# Mutations in a nanobody designed against a bacterial histidine kinase

Target, a bacterial histidine kinase: MIVEFDRDLQDVLPRYLRGRQEDLGYLQLALTRKDFPSIEKISKRVADTAQKIGMTNLADIAKELVEHSMEHRQEECEAQVVKMRDFLTTVRPKFV

Starting nanobody, numbered sequentially along the chain: QVQLVESGGGLVQAGGSLRLSCAASGITDSIKAMGWYRQAPGKERELVAGILTVDDLPYYADSVKGRFTISRDNAKNTVYLQMNSLKPEDTAVYYCAARENLIVRPDYWGQGTQVTVSS

This is the structural model for those sequences.
């Protein structure tokens, strides 16, 4: 997926994405522990930051994860975390 | 309405340091980044440094990496630029800027503060 950014931001986006990879690792651990409060907290952070940086697809994935975590829907949370991983491995920023 | 006021400019010898401040008022949740641009006579305005309001992630132009440090005081809505090892090439008007969009140029600009580095 290609997402466009101002060329002035080319140094910061890789670091933003690295932070989301760390969040993914924490989400995967929380899933194995069925720690829904942690899933909710982390997924809210991902949704908020993704919305602010303009990665609306990531924000939407994370918002659904928030909803599923509040309802303790383990399988649905697992599916959303897979979607999050797939997004983070395929996203390609384009600097304009 | 967003207002940005720069301070801390002045005259300094090469190798010296200055610290710029940008006091922001009227800031809303819509602001995605704040930072500093500069414009030397006869040149286009260019990025110096910025900071994403998400995660406070700083970014820098290549020409200032290792010499300048941007930071932010969220409680005071103030952005700082610590400029070390200054060179005559750093002479410019420095502008504080804020943006609501990360795809296009910044939306809000201060009036600028002059930095002059003598050899």
């Amino acid at each position: 997926m290609i997402v466009e950014f101002d060329r002035d931001l080319q140094d910061v986006l890789p670091r933003y994405l690295r932070g989301r990879q760390e969040d993914l690792g924490y989400l995967q651990l929380a899933l194995t522990r069925k720690d829904f409060p942690s899933i909710e907290k982390i997924s809210k952070r991902v949704a908020d930051t993704a919305q602010k940086i303009g990665m609306t697809n990531l924000a939407d994935i994370a918002k659904e994860l928030v909803e599923h975590s509040m309802e303790h829907r383990q399988e649905e949370c697992e599916a959303q975390v897979v979607k999050m991983r797939d997004f983070l491995t395929t996203v390609r920023p384009k600097f304009v | 309405q967003v207002q940005l006021v720069e301070s801390g400019g002045g005259l300094v010898q090469a190798g010296g340091s200055l610290r710029l401040s940008c006091a922001a008022s009227g800031i809303t949740d819509s602001i995605k980044a704040m930072g500093w641009y500069r414009q030397a006579p006869g040149k286009e305005r260019e990025l110096v440094a910025g900071i994403l309001t998400v995660d406070d992630l700083p970014y820098y132009a290549d020409s200032v990496k290792g010499r300048f440090t941007i930071s932010r005081d969220n409680a005071k809505n103030t952005v700082y630029l610590q400029m070390n090892s200054l060179k005559p090439e750093d002479t410019a008007v420095y502008y504080c800027a804020a943006r609501e969009n990360l795809i296009v140029r910044p939306d809000y600009w201060g009036q600028g503060t002059q930095v002059t580095v003598s050899s």

All structures and binding effects described here were computed predictions, not laboratory measurements.

## Tyr59→Leu

The first step mutated the binder's Tyr59, in CDR2, which lay against target Leu9 and Val12. Predicted engagement of the target by the Tyr59→Leu variant waned sharply, and the starting nanobody remained the working design. The variant could not be placed reliably on the target. Leucine preserved hydrophobicity but probably could not replace the broad, flat ring.

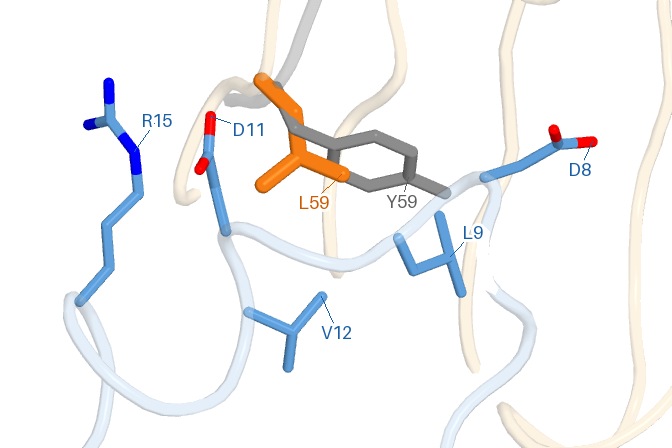
Tyr59→Leu near target Leu9 and Val12, with the old side chain in gray, the new one in orange and target residues in blue. Here and below, any dashes link polar atoms that lie close in one sampled model; only those that persist from model to model count as bonds in the text.

## Val54→Gln

Binder Val54, also in CDR2, rested against target Thr49. With Val54→Gln in place, the binder was predicted to underperform the working design by a wide margin, and valine was kept. No dependable binding mode emerged. A longer, polar side chain may have fitted poorly where a compact, nonpolar one had sat.

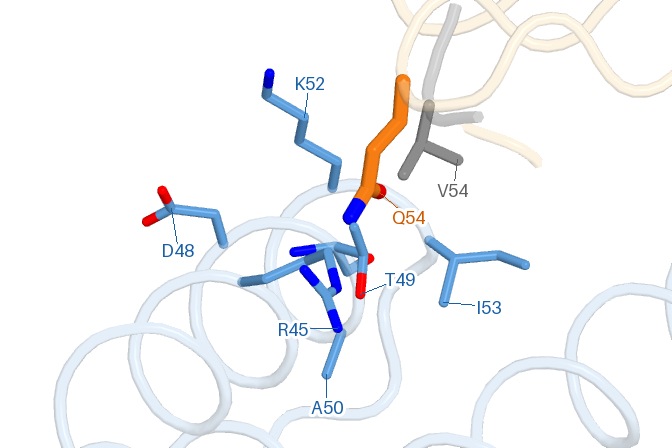
Val54→Gln, superposed on the earlier design's pose, near target Thr49, Lys52 and Ile53.

## Tyr59→Glu

This step put an acid in place of the binder tyrosine covering target Leu9 and Val12. The variant was predicted to bind far more loosely and was discarded. Its position on the target was uncertain. Besides losing the ring, it probably suffered from bringing negative charge to a hydrophobic patch flanked by target Asp8 and Asp11.

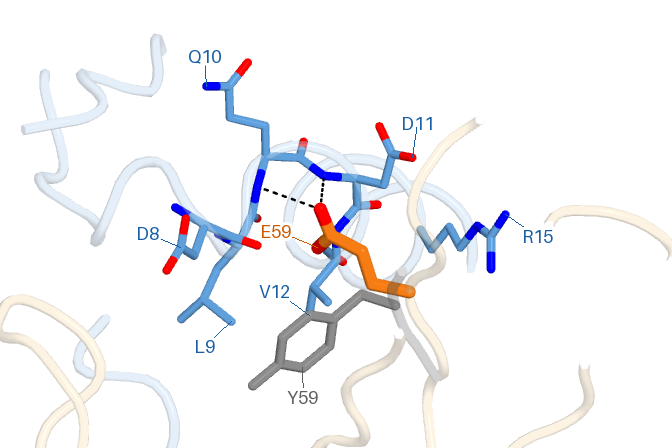
Tyr59→Glu near target Asp8, Leu9, Asp11 and Val12.

## Ile103→Lys

Binder Ile103, in CDR3, only grazed target Glu4, Phe5, Asp6 and Val96. Following Ile103→Lys, predicted binding was enhanced, and the variant became the working design. Lysine touched the same residues just as lightly, while binder Tyr37 gained a packing contact with target Asp8. A positive charge may have suited this acidic edge, although no new salt bridge appeared.

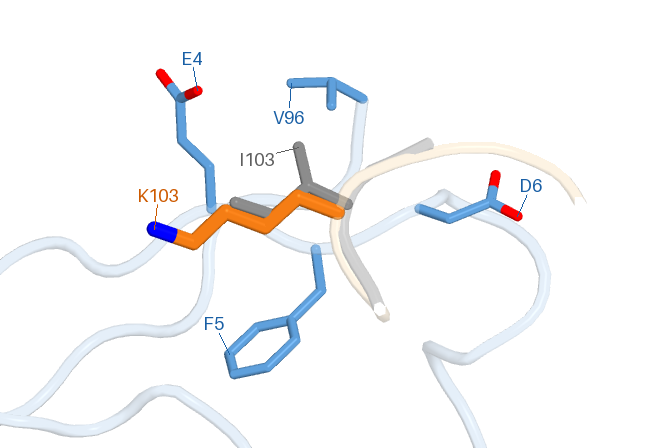
Ile103→Lys near target Glu4, Phe5, Asp6 and Val96.

## Val104→Arg

The next CDR3 residue, Val104, made only marginal contact with target Asp6. Predicted binding after Val104→Arg was about the same, so the mutation was not adopted. Arginine remained just as peripheral, suggesting that a positive charge near an acid was not sufficient in itself.

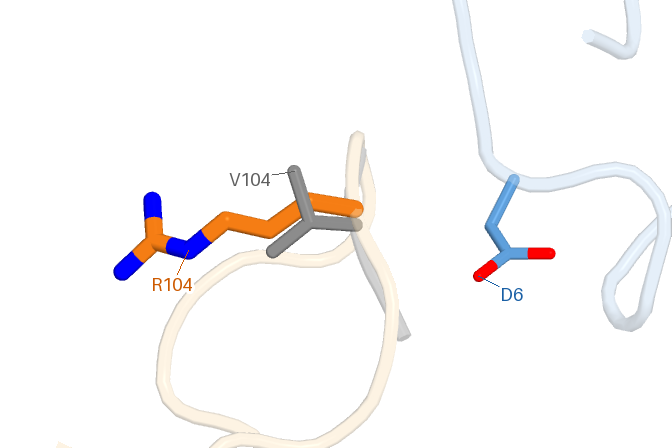
Val104→Arg beside target Asp6.

## Leu102→Phe

Binder Leu102, in CDR3, nestled against target Phe5, Leu9 and Ile53 and formed a backbone-to-backbone hydrogen bond with target Asp6. Modelled engagement by the Leu102→Phe variant waned, and leucine stayed. Phenylalanine retained all these contacts, so they did not explain the decline. Its larger, rigid ring may have matched the hydrophobic cluster less closely.

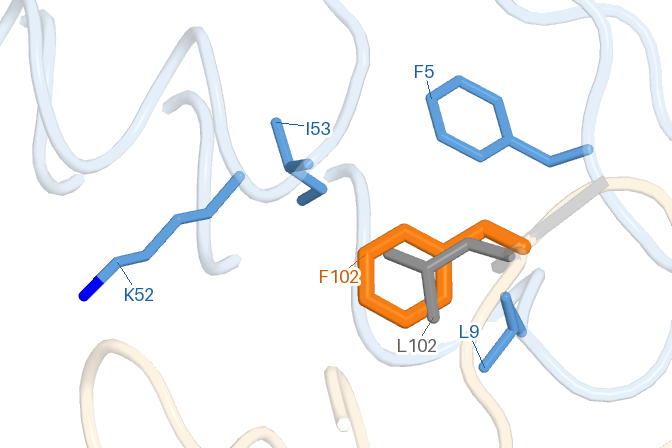
Leu102→Phe among target Phe5, Leu9 and Ile53.

## Tyr59→Ile

Here a branched aliphatic residue replaced the binder's ring over target Leu9 and Val12. With Tyr59→Ile in place, the binder was predicted to underperform the working design and was set aside.

Isoleucine reached Val12 but not Leu9. Binder Pro58, Arg99 and Lys103 gained packing against target Arg15, Leu9 and Glu4, respectively. Binder Leu57 lost contact with Val12, and binder Asp62 no longer lay near the like charge of target Asp11. These shifts apparently did not compensate for the missing ring.

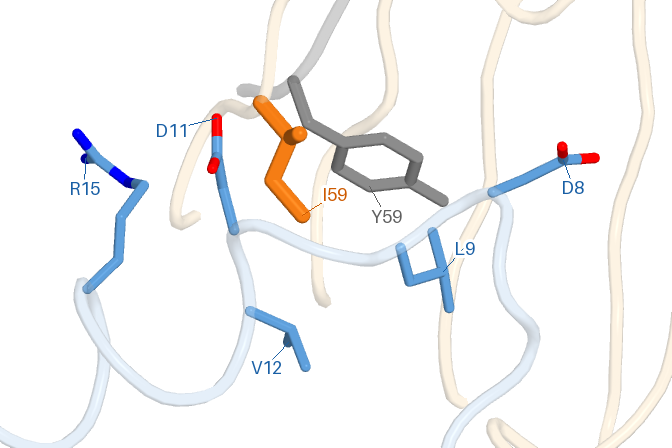
Tyr59→Ile near target Leu9 and Val12.

## Tyr59→Gln

A neutral amide was next substituted for binder Tyr59 at its contact with target Leu9 and Val12. This variant was predicted to bind more loosely, and tyrosine was retained.

Glutamine touched target Leu9, Asp11 and Val12 and hydrogen-bonded to the backbone of target Asp8, while binder Arg99 gained contact with Leu9. Target Asp11 lost both its salt bridge to binder Lys65 and its unfavorable proximity to binder Asp62. The new hydrogen bond was probably a poor exchange for aromatic packing.

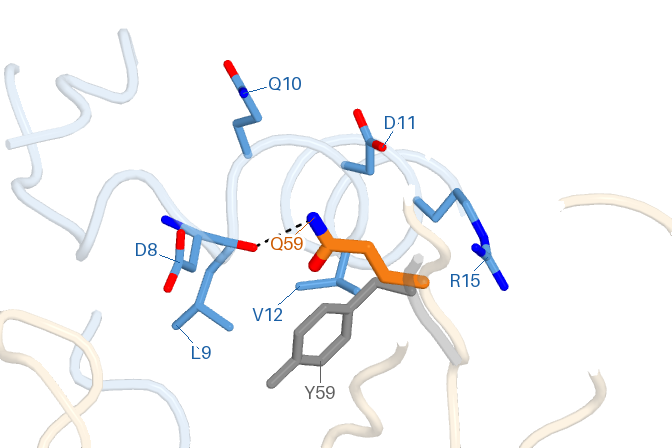
Tyr59→Gln near target Asp8, Leu9, Asp11 and Val12.

## Glu100→Val

Binder Glu100, in CDR3, had no persistent contact with the target. Following Glu100→Val, predicted binding was enhanced, and the mutation joined Lys103 in the working design. Valine made no lasting contact either, although binder Val54 now met target Tyr16. The benefit was presumably indirect, perhaps through altered loop shape or less negative charge near an acidic target surface.

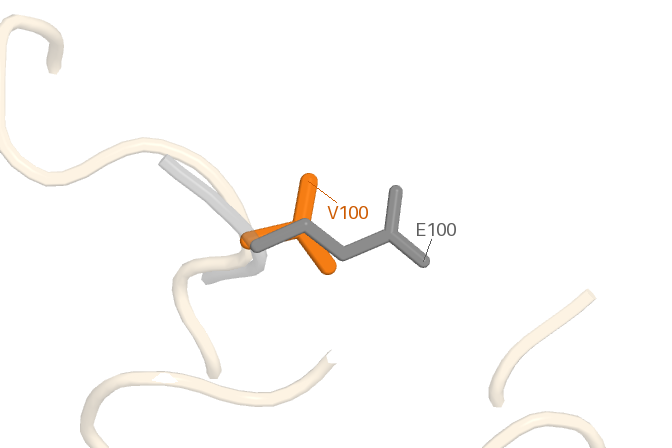
Glu100→Val, with no target residue close enough to be drawn.

## Leu102→Thr

This step placed a small polar residue at binder position 102, where leucine contacted target Phe5, Leu9 and Ile53 and bonded to the Asp6 backbone. Predicted binding after Leu102→Thr was weaker, and the mutation was dropped.

Threonine kept these contacts and added a hydrogen bond to the backbone of target Ile53. Binder Lys103 gained one to the backbone of target Glu4, but binder Arg99 lost a salt bridge with target Asp8. That loss, or poorer filling of the hydrophobic site, may have outweighed the new bonds.

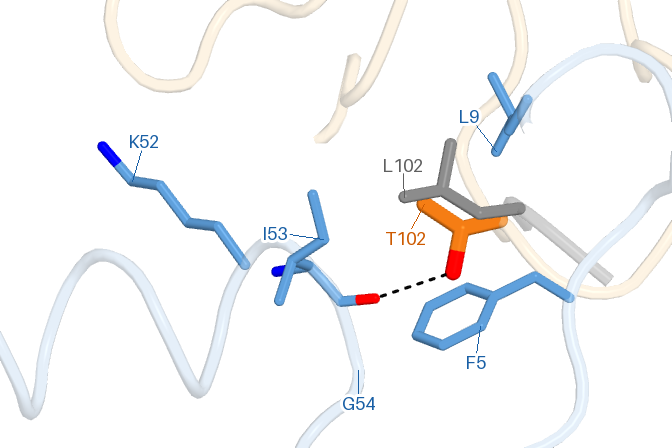
Leu102→Thr among target Phe5, Leu9 and Ile53.

## Tyr59→Arg

A long, basic side chain replaced the binder tyrosine lying against target Leu9 and Val12. Predicted engagement by the Tyr59→Arg variant waned steeply, leaving the working design unchanged. No reliable placement was obtained, despite the target's nearby acids. All five replacements had fallen short, which pointed to a need for the ring rather than for hydrophobicity or charge alone.

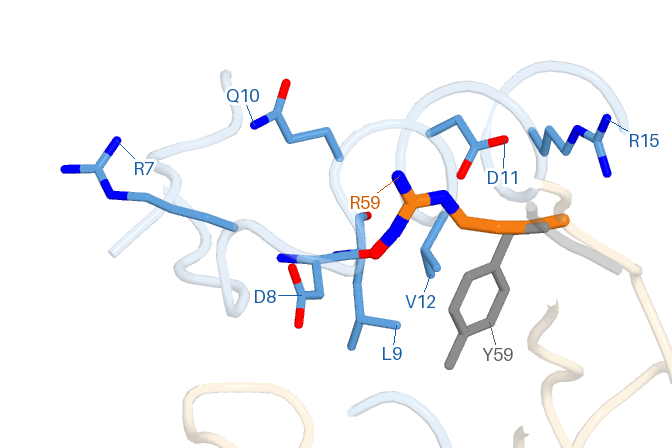
Tyr59→Arg near target Asp8, Leu9, Asp11 and Val12.

## Asp55→Glu

Binder Asp55, in CDR2, formed a salt bridge with target Arg20. With Asp55→Glu in place, the binder was predicted to outperform the working design, which it replaced. Glutamate preserved the bridge, while binder Leu57 lost a contact with target Arg15. The extra methylene may have let the charges pair more comfortably, though the contacts alone did not account for the gain.

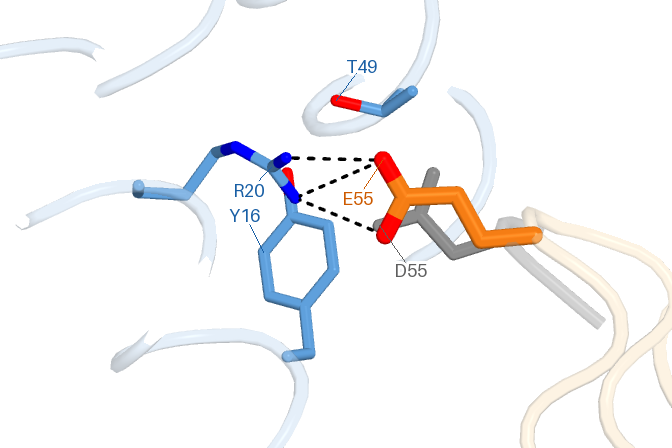
Asp55→Glu near target Tyr16, Arg20 and Thr49.

## Lys32→Leu

In the working design, binder Lys32 of CDR1 merely brushed target Lys52. The Lys32→Leu variant was predicted to bind about as tightly and was not carried forward. Leucine settled against Lys52, and binder Val54 gained contact with target Ile53. Added packing and the removal of a like charge apparently mattered little at this edge.

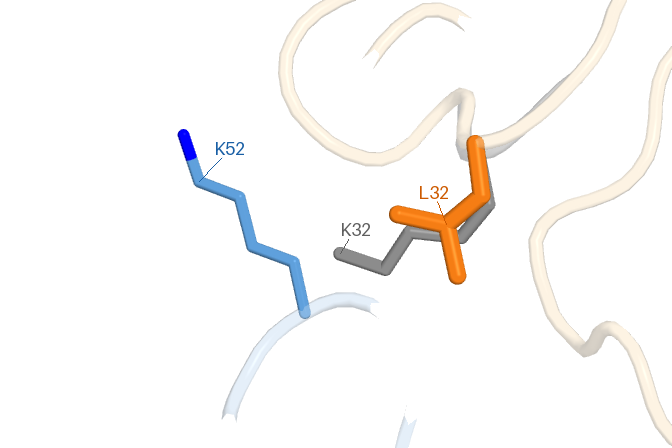
Lys32→Leu beside target Lys52.

## Leu102→Gly

This mutation removed the binder side chain that met target Phe5, Leu9 and Ile53, at the residue bonded to the Asp6 backbone. Following Leu102→Gly, predicted binding was greatly reduced, and leucine was kept. Glycine held no stable contact, and the backbone hydrogen bond with Asp6 passed to binder Lys103. Together with the phenylalanine and threonine results, this suggested that a leucine-sized hydrophobic group anchored the loop.

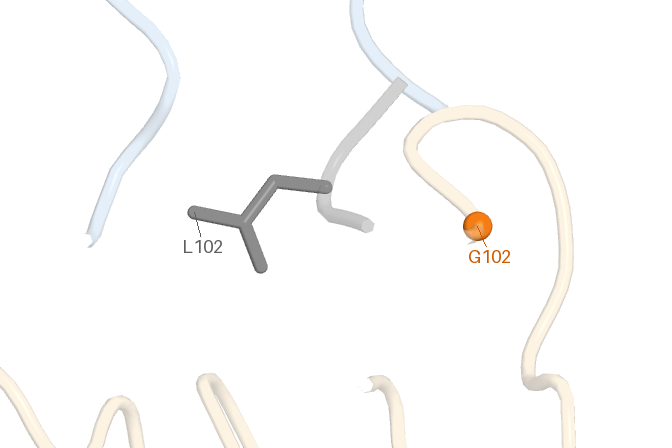
Leu102→Gly, with the old binder superposed on the new pose and no target residue close enough to be drawn.

## Ala33→Ile

Binder Ala33, in CDR1, had no sustained contact with the target. Predicted binding after Ala33→Ile was weaker, so alanine stayed. Isoleucine reached target Leu9, but this added contact did not explain the decline. Its bulk may have crowded a site already served by binder Tyr59 and Leu102.

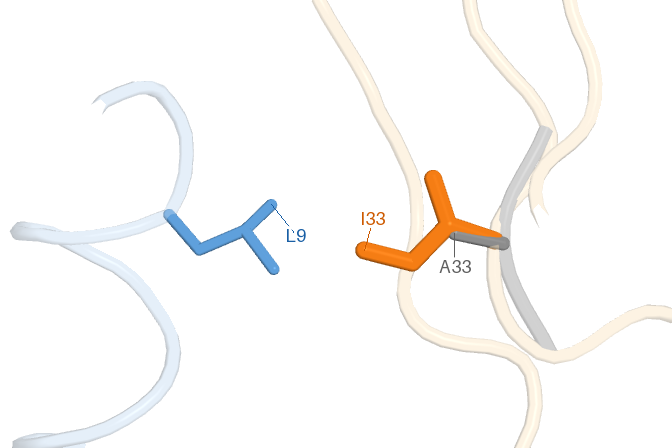
Ala33→Ile beside target Leu9.

## Thr53→Ser

Binder Thr53, in CDR2, did not consistently touch the target. Modelled engagement by the Thr53→Ser variant persisted essentially unchanged, and threonine was retained. Serine also stayed clear of the target, so the lost methyl group probably contributed little.

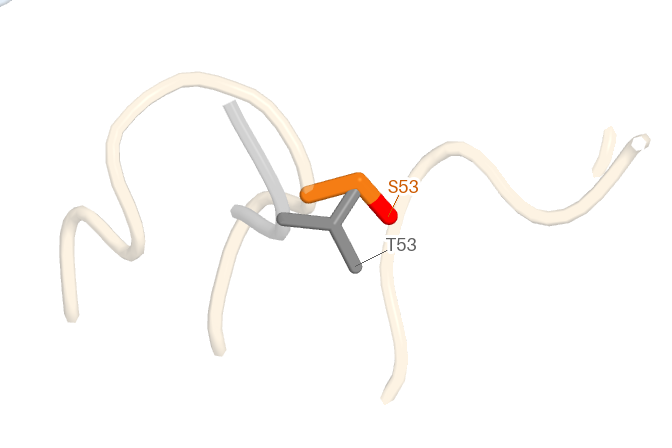
Thr53→Ser, with no target residue close enough to be drawn.

## Glu55→Gly

Binder Glu55 carried the salt bridge to target Arg20. With Glu55→Gly in place, the binder was predicted to underperform the working design, and glutamate remained. Glycine made no lasting contact with the target. Loss of the charge pair was the likely cause, possibly compounded by greater loop flexibility.

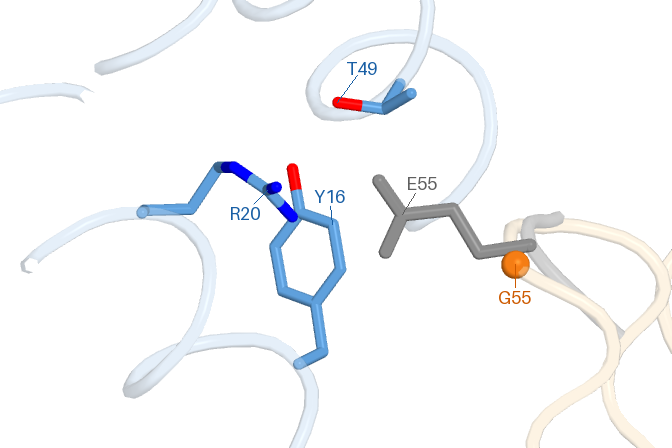
Glu55→Gly near target Tyr16, Arg20 and Thr49.

## The final design

The best design carried Asp55→Glu + Glu100→Val + Ile103→Lys. It was predicted to bind far better than the starting nanobody, with a confidently modelled interface.

Final sequence: QVQLVESGGGLVQAGGSLRLSCAASGITDSIKAMGWYRQAPGKERELVAGILTVEDLPYYADSVKGRFTISRDNAKNTVYLQMNSLKPEDTAVYYCAARVNLKVRPDYWGQGTQVTVSS

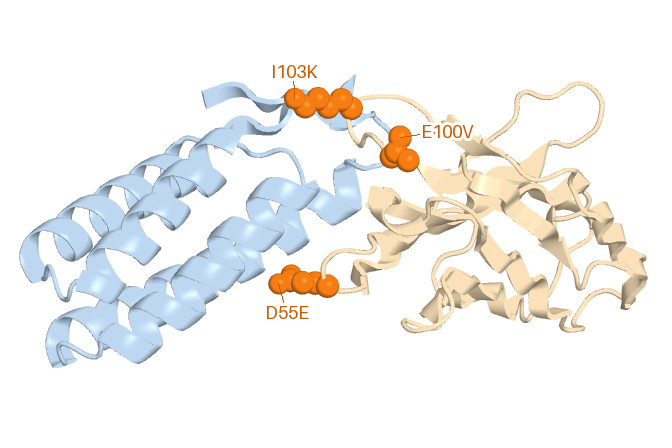
The final complex, with the target in pale blue, the binder in pale orange and side chains that differ from the start as orange spheres.

## What the predictions favored

The predictions favored two hydrophobic anchors on the binder: leucine at 102, against target Phe5, Leu9 and Ile53, and tyrosine at 59, over target Leu9 and Val12. Leu102 also bonded to the target's Asp6 backbone. Binder Leu52 and Leu57, neither of them varied, extended the packing across target Val12 and Tyr16, and compact Val54 suited target Thr49.

Around this core, an acid at binder position 55, preferably glutamate, paired with target Arg20. Lysine at 103 and valine at 100 were favored despite little or no direct contact. Other contacts went untested: binder Arg99 bridged to target Asp6 and Asp8, binder Lys65 to target Asp11, and binder Tyr37 and Leu47 met target Asp8.

The predictions argued against removing the ring at binder position 59, enlarging or shrinking Leu102, placing glutamine at 54, adding bulk at 33 or losing the acid at 55. The mutations tried at 32, 53 and 104 made little difference. Extra contacts did not reliably improve predicted binding, and they never compensated for altering an anchor.